# What does this tail fiber domain want from an antibody?

Look first at a tyrosine. It stands in a loop of the target with a proline right behind it, offering a binder a broad, flat ring to rest on. The target is the putative tail fiber protein gp53-like C-terminal domain-containing protein from Brucella pseudogrignonensis, and the binder is an antibody Fv with a heavy and a light chain. Everything below, structures and changes in binding alike, is a computer model's prediction; nobody has measured any of it.

Target sequence: MGGVDNAAYKKLPGGLIFQTGSVTQTGTDYRINFPSAFPTACMWVKARSTYPIEGIQYLGIATTGKTASGVDIRVRNMVNGGTVQPQGSVPVEWFAVGY

Starting design, heavy then light chain: VH: QVKLQQSGAEFVKAGASVKLSCKTSGYTRRMNPIHWVKQSPGQGLEWIGEIDTYYGKPNYNQKFKGKATLTVDKSSSTAYMHLNSLTSEDSAVYYCTSYYGYSQSWGQGTTVTVSS VL: DIELTQSPLSLPVSLGDQASISCTSSQSLTNSDGNAILHWYLQKPGQSPKLLIYTASNRESGVPDRFSGSGSGTDFTLKISRVEAADLGIYFCSQIYVQPVTFGGGTKLEIK

Here is the predicted structure of the unmutated complex.
């Protein structure tokens, strides 16, 4: 895990397309572009960190602003008993479905 | 409060290589990456790349692929940047920097001077 | 790459003056949450850059309130309401929204 990944692009019956990939980015709030834009729309995108949860810290990944070509990512950590803080430069795996 | 201490100035001949270091101390969560920035004469800033401190996975500005190699030694909390095949265009001040939350710490910079 | 263009390149002032520095991005830096991922740095002579303003308008801890940032989308401004000697140096804008990270060319704030 944890390297440069070949982005996968798979067509399914009915015109659905899967795309996957991974990224490590400088910022806590950034945008990724899919390897290929969906012809019509991105229906869903899900992202997660591949870092393990250790100690009193948890990583959360939000996705917003999805388009046929990409999505905004927000990376946050939460320390038990503390406040949510931005977090950057963690490996993020993502998966997107669309048409 | 993260502190970044960089290695001393380098005076090297064209064609040589140099390895710069950046040691972190203070509060450093294991997920804080180390970034490297080049400041050329005339004070332009260029992002070279970053390296995560957990897996040691680098991510490069395409412009610096082949020129720079980033590594990290977790046991000593030290990041390294190797610059190969130096030319006068590589003469610059090189900074390491780290983000934690929205805050950011910078090392003091390492001056690299490449002579012909 | 996202290009950042700063204006002016040199800004001579008298102490106590207001100063205004512009940064224009080749692409919008405003994310879908309405936050603009644009930072401002000051580099004093002989020192490394130091963060002043993050996400367009938020002052870093310890930065005096005479510094203010504004803007969204592609156009950003840093203002200093009353320039002090400690404010002299080179100001950079930077975006970390879309890699590669890029910086503006800098604005030198100096005494007339």
């Amino acid at each position: 895990m944890g390297g440069v990944d070949n982005a996968a692009y798979k067509k399914l019956p009915g015109g659905l397309i899967f795309q996957t990939g991974s990224v490590t980015q400088t910022g806590t709030d950034y945008r990724i572009n899919f390897p290929s834009a969906f012809p019509t729309a991105c229906m869903w995108v899900k992202a997660r960190s591949t870092y393990p949860i250790e100690g009193i810290q948890y990583l959360g990944i939000a996705t917003t602003g999805k388009t046929a070509s990409g999505v905004d990512i927000r990376v946050r950590n939460m320390v038990n008993g503390g406040t949510v803080q931005p977090q950057g430069s963690v490996p993020v795996e993502w998966f997107a479905v669309g048409y | 409060q993260v502190k970044l201490q960089q290695s001393g100035a380098e005076f090297v001949k064209a064609g040589a290589s140099v390895k710069l270091s950046c040691k972190t101390s203070g509060y450093t969560r294991r997920m804080n990456p180390i970034h490297w920035v080049k400041q050329s004469p005339g004070q332009g800033l260029e992002w070279i790349g970053e390296i995560d401190t957990y897996y040691g996975k680098p991510n490069y500005n395409q412009k610096f692929k082949g020129k720079a190699t980033l590594t990290v030694d977790k046991s000593s909390s030290t990041a390294y940047m190797h610059l190969n095949s130096l030319t006068s265009e590589d003469s610059a001040v090189y900074y390491c920097t780290s983000y934690y939350g929205y805050s950011q710490s910078w090392g003091q910079g390492t001056t690299v001077t490449v002579s012909s | 790459d996202i290009e950042l263009t700063q204006s002016p390149l040199s800004l001579p002032v008298s102490l106590g003056d207001q100063a205004s520095i512009s940064c224009t991005s080749s692409q919008s830096l405003t994310n879908s949450d309405g936050n603009a991922i644009l930072h401002w740095y000051l580099q004093k002579p002989g020192q490394s850059p130091k963060l002043l303003i993050y996400t367009a308008s938020n002052r870093e801890s310890g930065v005096p309130d005479r510094f203010s940032g504004s803007g969204s989308g592609t156009d950003f401004t840093l203002k200093i309401s009353r320039v002090e000697a400690a404010d002299l140096g080179i100001y950079f804008c930077s975006q970390i929204y879309v890699q590669p990270v890029t910086f503006g060319g800098g604005t030198k704030l100096e005494i007339k």

Residues are counted straight along each chain, not by an antibody scheme. The tyrosine is target Y51. In the starting model, the heavy chain covers Y51, the T24 to T26 stretch and S89, while the light chain covers Y30, R31, T64, D72 and R74. Each mutant below is built on the best design so far, which at first is the starting design.

## 1. Heavy R29K + heavy Y54F

Our model suggests that R29K + Y54F does not noticeably affect recognition of the target, so the best design so far stays as it is. Heavy R29, in CDR-H1, only grazes target Q57, and K29 has no lasting contact. Heavy Y54, in CDR-H2, lies against target Y51 and P52, and F54 does the same. A likely reading is that the aromatic ring matters more here than its hydroxyl. A few neighboring contacts disappear, including a hydrogen bond from heavy D52 to Y51, without a clear predicted cost.

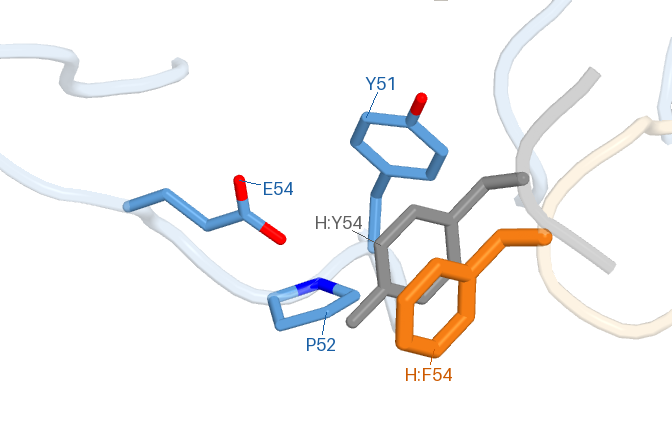
Close-up of heavy Y54F with target Y51, P52 and E54; the old side chain is gray, the new one orange and the target blue. Dashes in these pictures mark polar contacts in a single prediction; the description keeps to bonds found in a majority of the models.

## 2. Heavy R29L + heavy P33K

R29L + P33K was evaluated for its effect on binding to the target, and the predicted call is unfavorable. Neither mutation is kept. Heavy P33, in CDR-H1, is a compact residue resting on target S89, while R29 has only its slight touch on Q57. The model offers no placement of this mutant that can be trusted, so the new contacts are unknown. Perhaps a long, charged lysine fits poorly where a small proline sat, but R29L changes at the same time and may share the blame.

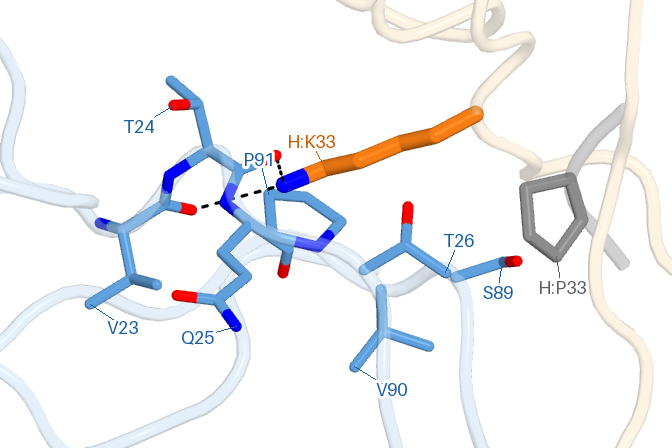
Close-up of heavy P33K with target V23, T24, Q25, T26, S89, V90 and P91.

## 3. Heavy Y54W + light S32L

Y54W + S32L makes predicted binding much weaker, and the best design so far is unchanged. Light S32, in CDR-L1, is busy for its size: its side chain hydrogen-bonds to target T64, D72 and the backbone of G65, and its own backbone bonds to D72. Leucine cannot make those side-chain hydrogen bonds, which is a probable part of the loss. Heavy Y54 is also replaced, by a bulkier aromatic, and with no reliable pose for the mutant the two effects can't be separated.

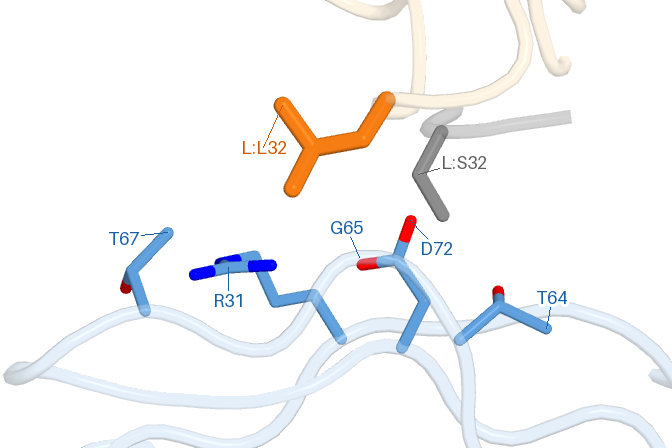
Close-up of light S32L with target R31, T64, G65, T67 and D72.

## 4. Heavy Y99H + light D33L + light I96N

Summary for Y99H + D33L + I96N: a predicted improvement. All three mutations carry forward. Light D33, in CDR-L1, has a salt bridge with target R74 but also sits near target D29, a like charge. L33 gives up the salt bridge and lies against T64 and R74. Losing the repulsion from D29 may make up for that. In CDR-H3, heavy Y99 rests on T26, and H99 has no steady contact. In CDR-L3, light I96 sits against T26 and G27, whereas N96 only brushes T26, G27, D29 and Y30. The contacts don't show which mutation helps.

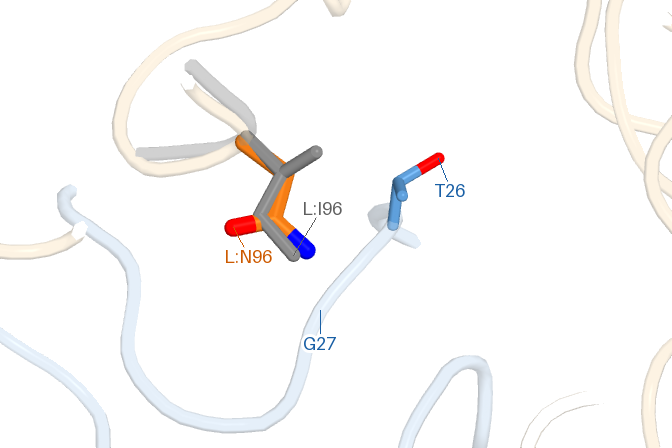
Close-up of light I96N with target T26 and G27.

## 5. Heavy Y27G + heavy H35R

Y27G + H35R improves binding, according to the model, and both mutations join the best design so far. Heavy position 27 has no steady target contact before or after. Heavy H35, in CDR-H1, has none in the current best either, but R35 hydrogen-bonds to target T26. The longer, polar arginine probably reaches a partner that histidine misses. Two more hydrogen bonds appear elsewhere, from heavy R30 to Y51 and from light Q99 to the backbone of T24. Since the mutations come as a pair, the credit stays shared.

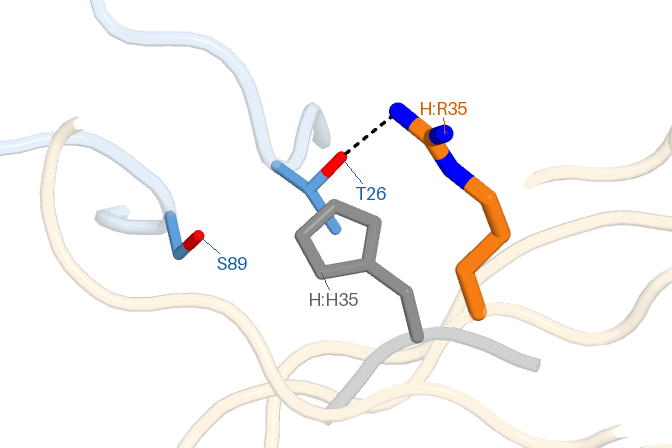
Close-up of heavy H35R with target T26 and S89.

## 6. Heavy Y55V + heavy N59D + heavy G101N

Our model suggests that Y55V + N59D + G101N hinders recognition of the target, so none of the three is kept. Heavy Y55, in CDR-H2, hydrogen-bonds to the backbone of target T50 and lies against T50 and P91. V55 only skims P91; it is smaller and has no hydroxyl, which plausibly hurts. Heavy D59 looks fine on paper, holding N59's hydrogen bond to the backbone of T24 and adding one to G3. Heavy G101, in CDR-H3, has only marginal contacts, and so does N101.

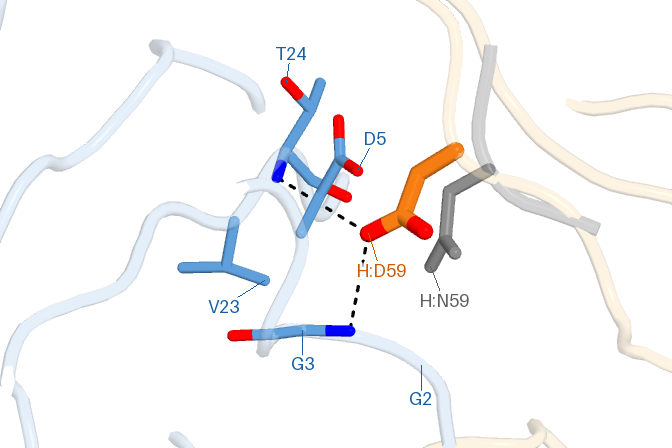
Close-up of heavy N59D with target G2, G3, D5, V23 and T24.

## 7. Light L33P + light Y97E

L33P + Y97E was evaluated for its effect on binding to the target, and the predicted call is strongly unfavorable. The best design so far stands. Light Y97, in CDR-L3, lies across target Y30, R31 and D72, hydrogen-bonds to D72 through its side chain, and pairs backbone to backbone with R31. Glutamate has no ring and would bring a negative charge close to D72, a likely source of repulsion. Light L33 also loses its place against T64 and R74 to a proline. The mutant's pose is too uncertain to divide the damage.

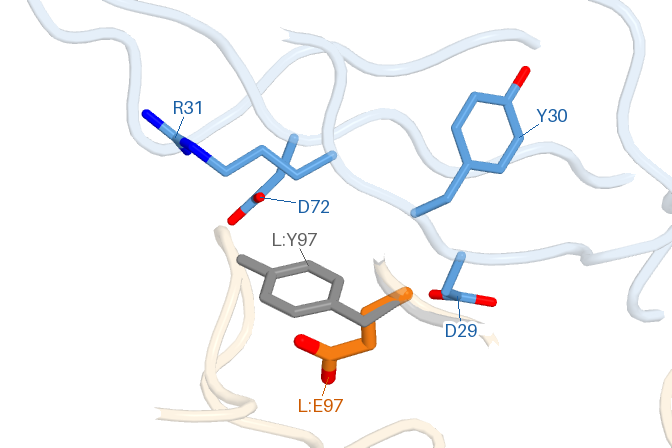
Close-up of light Y97E, with the variant laid onto the earlier design's pose and target D29, Y30, R31 and D72 drawn.

## 8. Heavy Y100L + light Y97W

Y100L + Y97W makes predicted binding much weaker, and neither mutation is kept. Light W97 still covers target Y30 and R31 and now reaches D29, but it loses the hydrogen bond to D72 and the backbone pairing with R31. In CDR-H3, heavy Y100 hydrogen-bonds to target N77 and rests on Q87; L100 makes only faint contacts there. The shared theme seems to be lost polar contacts, since an aromatic ring at light 97 doesn't rescue this mutant.

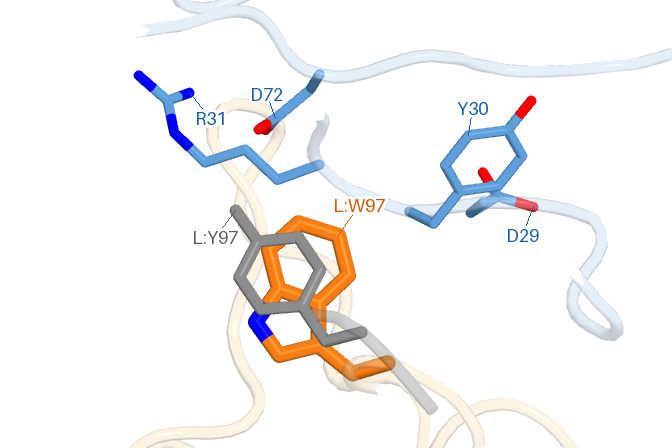
Close-up of light Y97W with target D29, Y30, R31 and D72.

## 9. Heavy P33L + light L33R + light V98G

Summary for P33L + L33R + V98G: a large predicted setback, and the best design so far is untouched. Heavy P33 rests on target S89. Light L33 lies against T64 and R74, so R33 would put a positive charge beside another one, which probably repels. Light V98, in CDR-L3, has only light contact with R31 and N33. The model can't settle on a pose for this mutant, so the share of each mutation stays open.

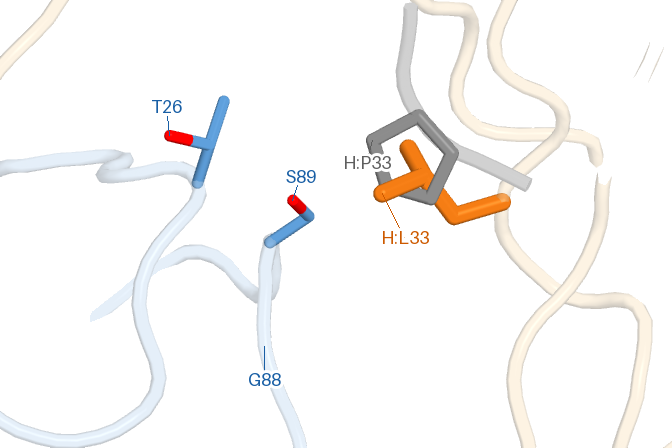
Close-up of heavy P33L with target T26, G88 and S89.

## 10. Heavy Y55L + heavy H99Y

Y55L + H99Y weakens binding, the model predicts, and the best design so far keeps both original residues. Heavy L55 still rests on target P91 but loses contact with T50, including the hydrogen bond to its backbone. Leucine has no hydroxyl to replace that bond, a reasonable partial explanation. H99Y restores the starting tyrosine, yet where H99 sits against T26, Y99 makes only loose contact with T26, G27 and S89.

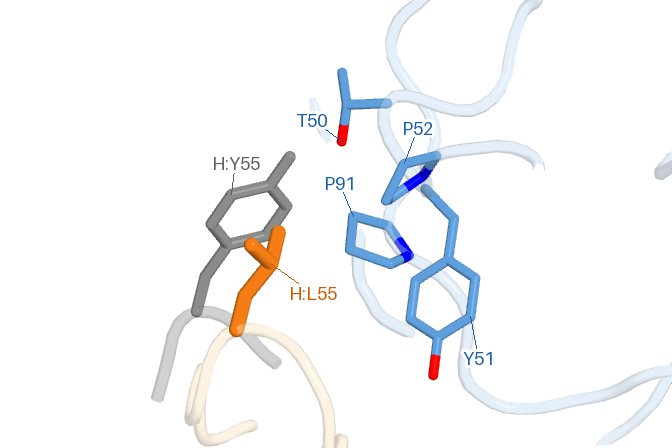
Close-up of heavy Y55L with target T50, Y51, P52 and P91.

## 11. Light S32N + light L33H

Our model suggests that S32N + L33H hinders recognition of the target, so neither mutation is adopted. Light N32 keeps the backbone hydrogen bond to target D72 and touches G65, but the side-chain hydrogen bonds of S32 to T64, D72 and the backbone of G65 are gone. Asparagine is polar too, so its larger size may be the problem. Light H33 holds its place against T64 and R74 and even gains a hydrogen bond to T64, which evidently isn't enough to compensate.

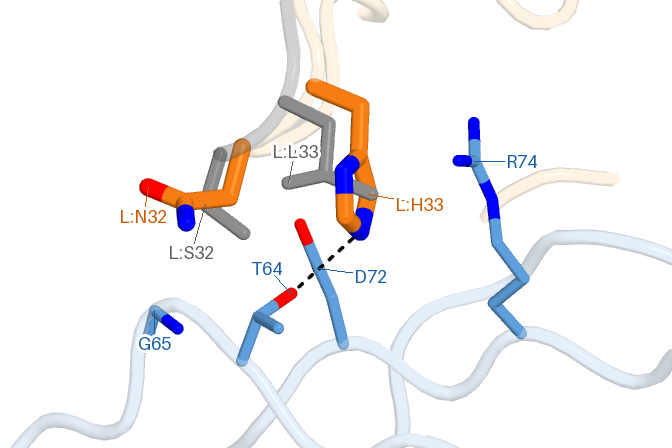
Close-up of light S32N and light L33H with target T64, G65, D72 and R74.

## 12. Heavy Y54M + light Y97H

Y54M + Y97H was evaluated for its effect on binding to the target, and the predicted call is strongly unfavorable. The best design so far stays put. Two tyrosines go at once: heavy Y54 from target Y51 and P52, and light Y97 from Y30, R31 and D72. Both replacements offer less aromatic surface, which probably matters at these spots. No dependable pose exists for the mutant, so which loss weighs more is unclear.

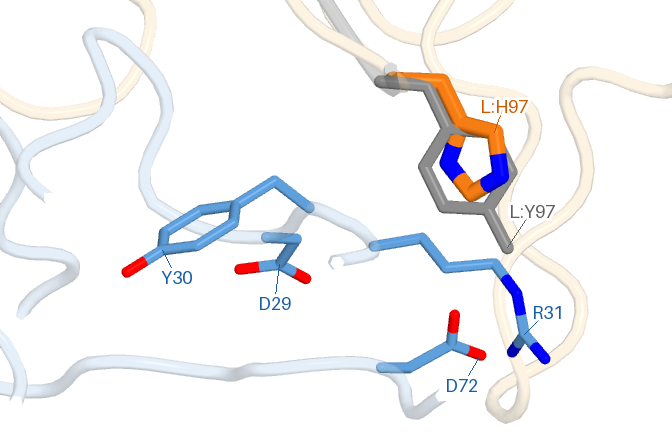
Close-up of light Y97H with target D29, Y30, R31 and D72.

## 13. Heavy E50R + heavy Y102F

E50R + Y102F makes predicted binding much weaker, and both mutations are dropped. Heavy E50, in CDR-H2, lies against target Q25 and T26 and hydrogen-bonds to both the side chain and backbone of T26. Arginine is longer and reverses the charge, so it likely can't keep that arrangement. Heavy Y102, in CDR-H3, rests on P86. The mutant's own contacts can't be read with confidence, so F102 may contribute as well.

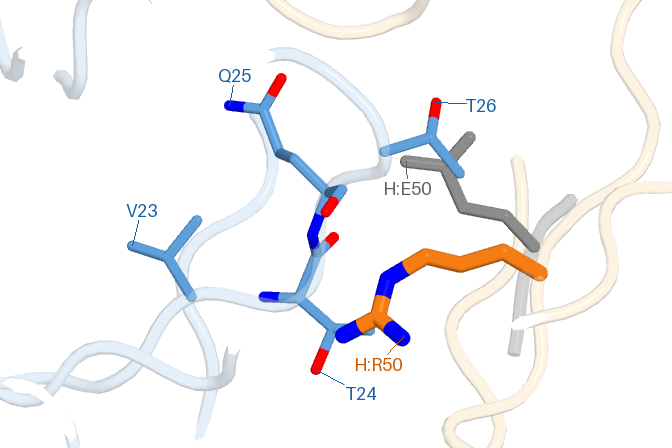
Close-up of heavy E50R, with the variant laid onto the earlier design's pose and target V23, T24, Q25 and T26 drawn.

## 14. Heavy P33A + heavy Y102R

Summary for P33A + Y102R: a predicted improvement, and both mutations carry forward. Heavy A33 still rests on target S89, and heavy R102 still rests on P86. The gain shows up next door, where heavy M31 now settles against Y51, L59 and Q87. Perhaps the smaller alanine gives it room, though the pair can't be untangled. Hydrogen bonds from heavy N59 and light Q99 to the backbone of T24 are lost along the way.

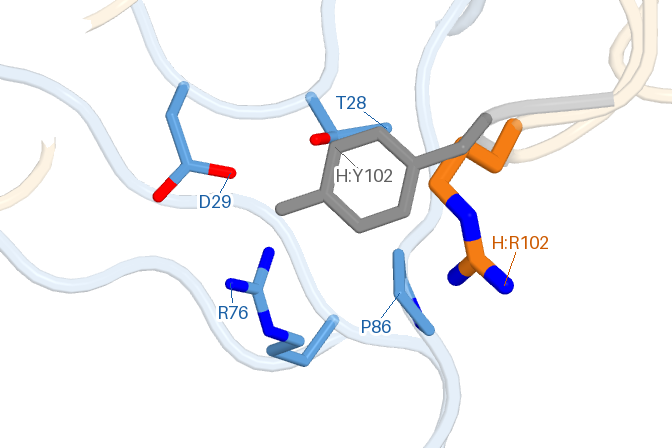
Close-up of heavy Y102R with target T28, D29, R76 and P86.

## 15. Heavy M31T + heavy H99E

M31T + H99E weakens binding, by the model's estimate, and the best design so far stays as it is. Heavy M31, in CDR-H1, lies against target Y51, Q57, L59, Q87 and V90; T31 has no steady contact at all. Threonine is probably too short to cover that patch. Heavy E99 stays against T26 but loses the backbone hydrogen bond that H99 makes to S89.

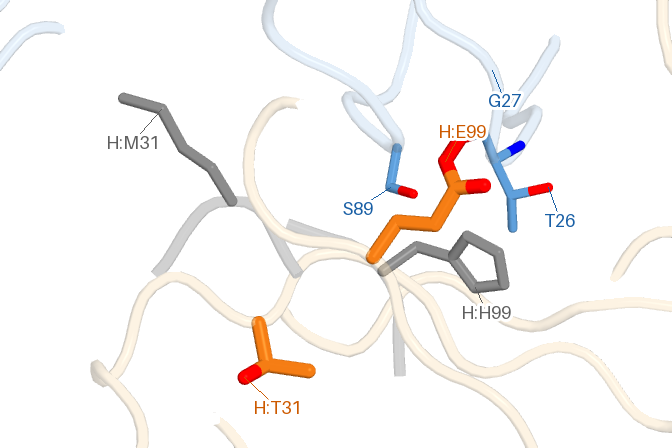
Close-up of heavy M31T and heavy H99E, with the old binder laid onto the new pose and target T26, G27 and S89 drawn.

## Where this ends up

The overall best is the mutant from number 14, predicted to bind far better than the starting design.

Final design, heavy then light chain: VH: QVKLQQSGAEFVKAGASVKLSCKTSGGTRRMNAIRWVKQSPGQGLEWIGEIDTYYGKPNYNQKFKGKATLTVDKSSSTAYMHLNSLTSEDSAVYYCTSHYGRSQSWGQGTTVTVSS VL: DIELTQSPLSLPVSLGDQASISCTSSQSLTNSLGNAILHWYLQKPGQSPKLLIYTASNRESGVPDRFSGSGSGTDFTLKISRVEAADLGIYFCSQNYVQPVTFGGGTKLEIK

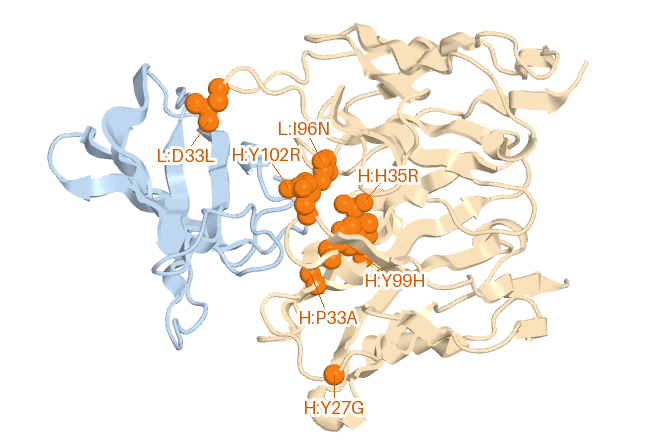
The whole final complex, with the target pale blue, the binder pale orange and the side chains that differ from the start as orange spheres.

## What this target wants from a binder

The predictions favor an aromatic residue at heavy 54, against Y51 and P52: tyrosine and phenylalanine look interchangeable, while tryptophan and methionine appear only in losing pairs. Heavy 55 favors tyrosine, which reaches the T50 backbone; valine and leucine don't. Heavy 31 favors a long, greasy side chain such as methionine, and heavy 33 a small one, proline or alanine. Around T26, the favored set is glutamate at heavy 50, arginine at heavy 35 and histidine at heavy 99. Arginine at heavy 102 sits well on P86.

On the light chain, keep tyrosine at 97, where glutamate, tryptophan and histidine all come with large predicted losses. Keep serine at 32 for T64, G65 and D72, and leucine at 33 beside R74.

Avoid negative charge near D72, positive charge near R74, and bulk at heavy 33. Nearly all of these mutations were tried in company, so treat each position as a strong hint, not an isolated result.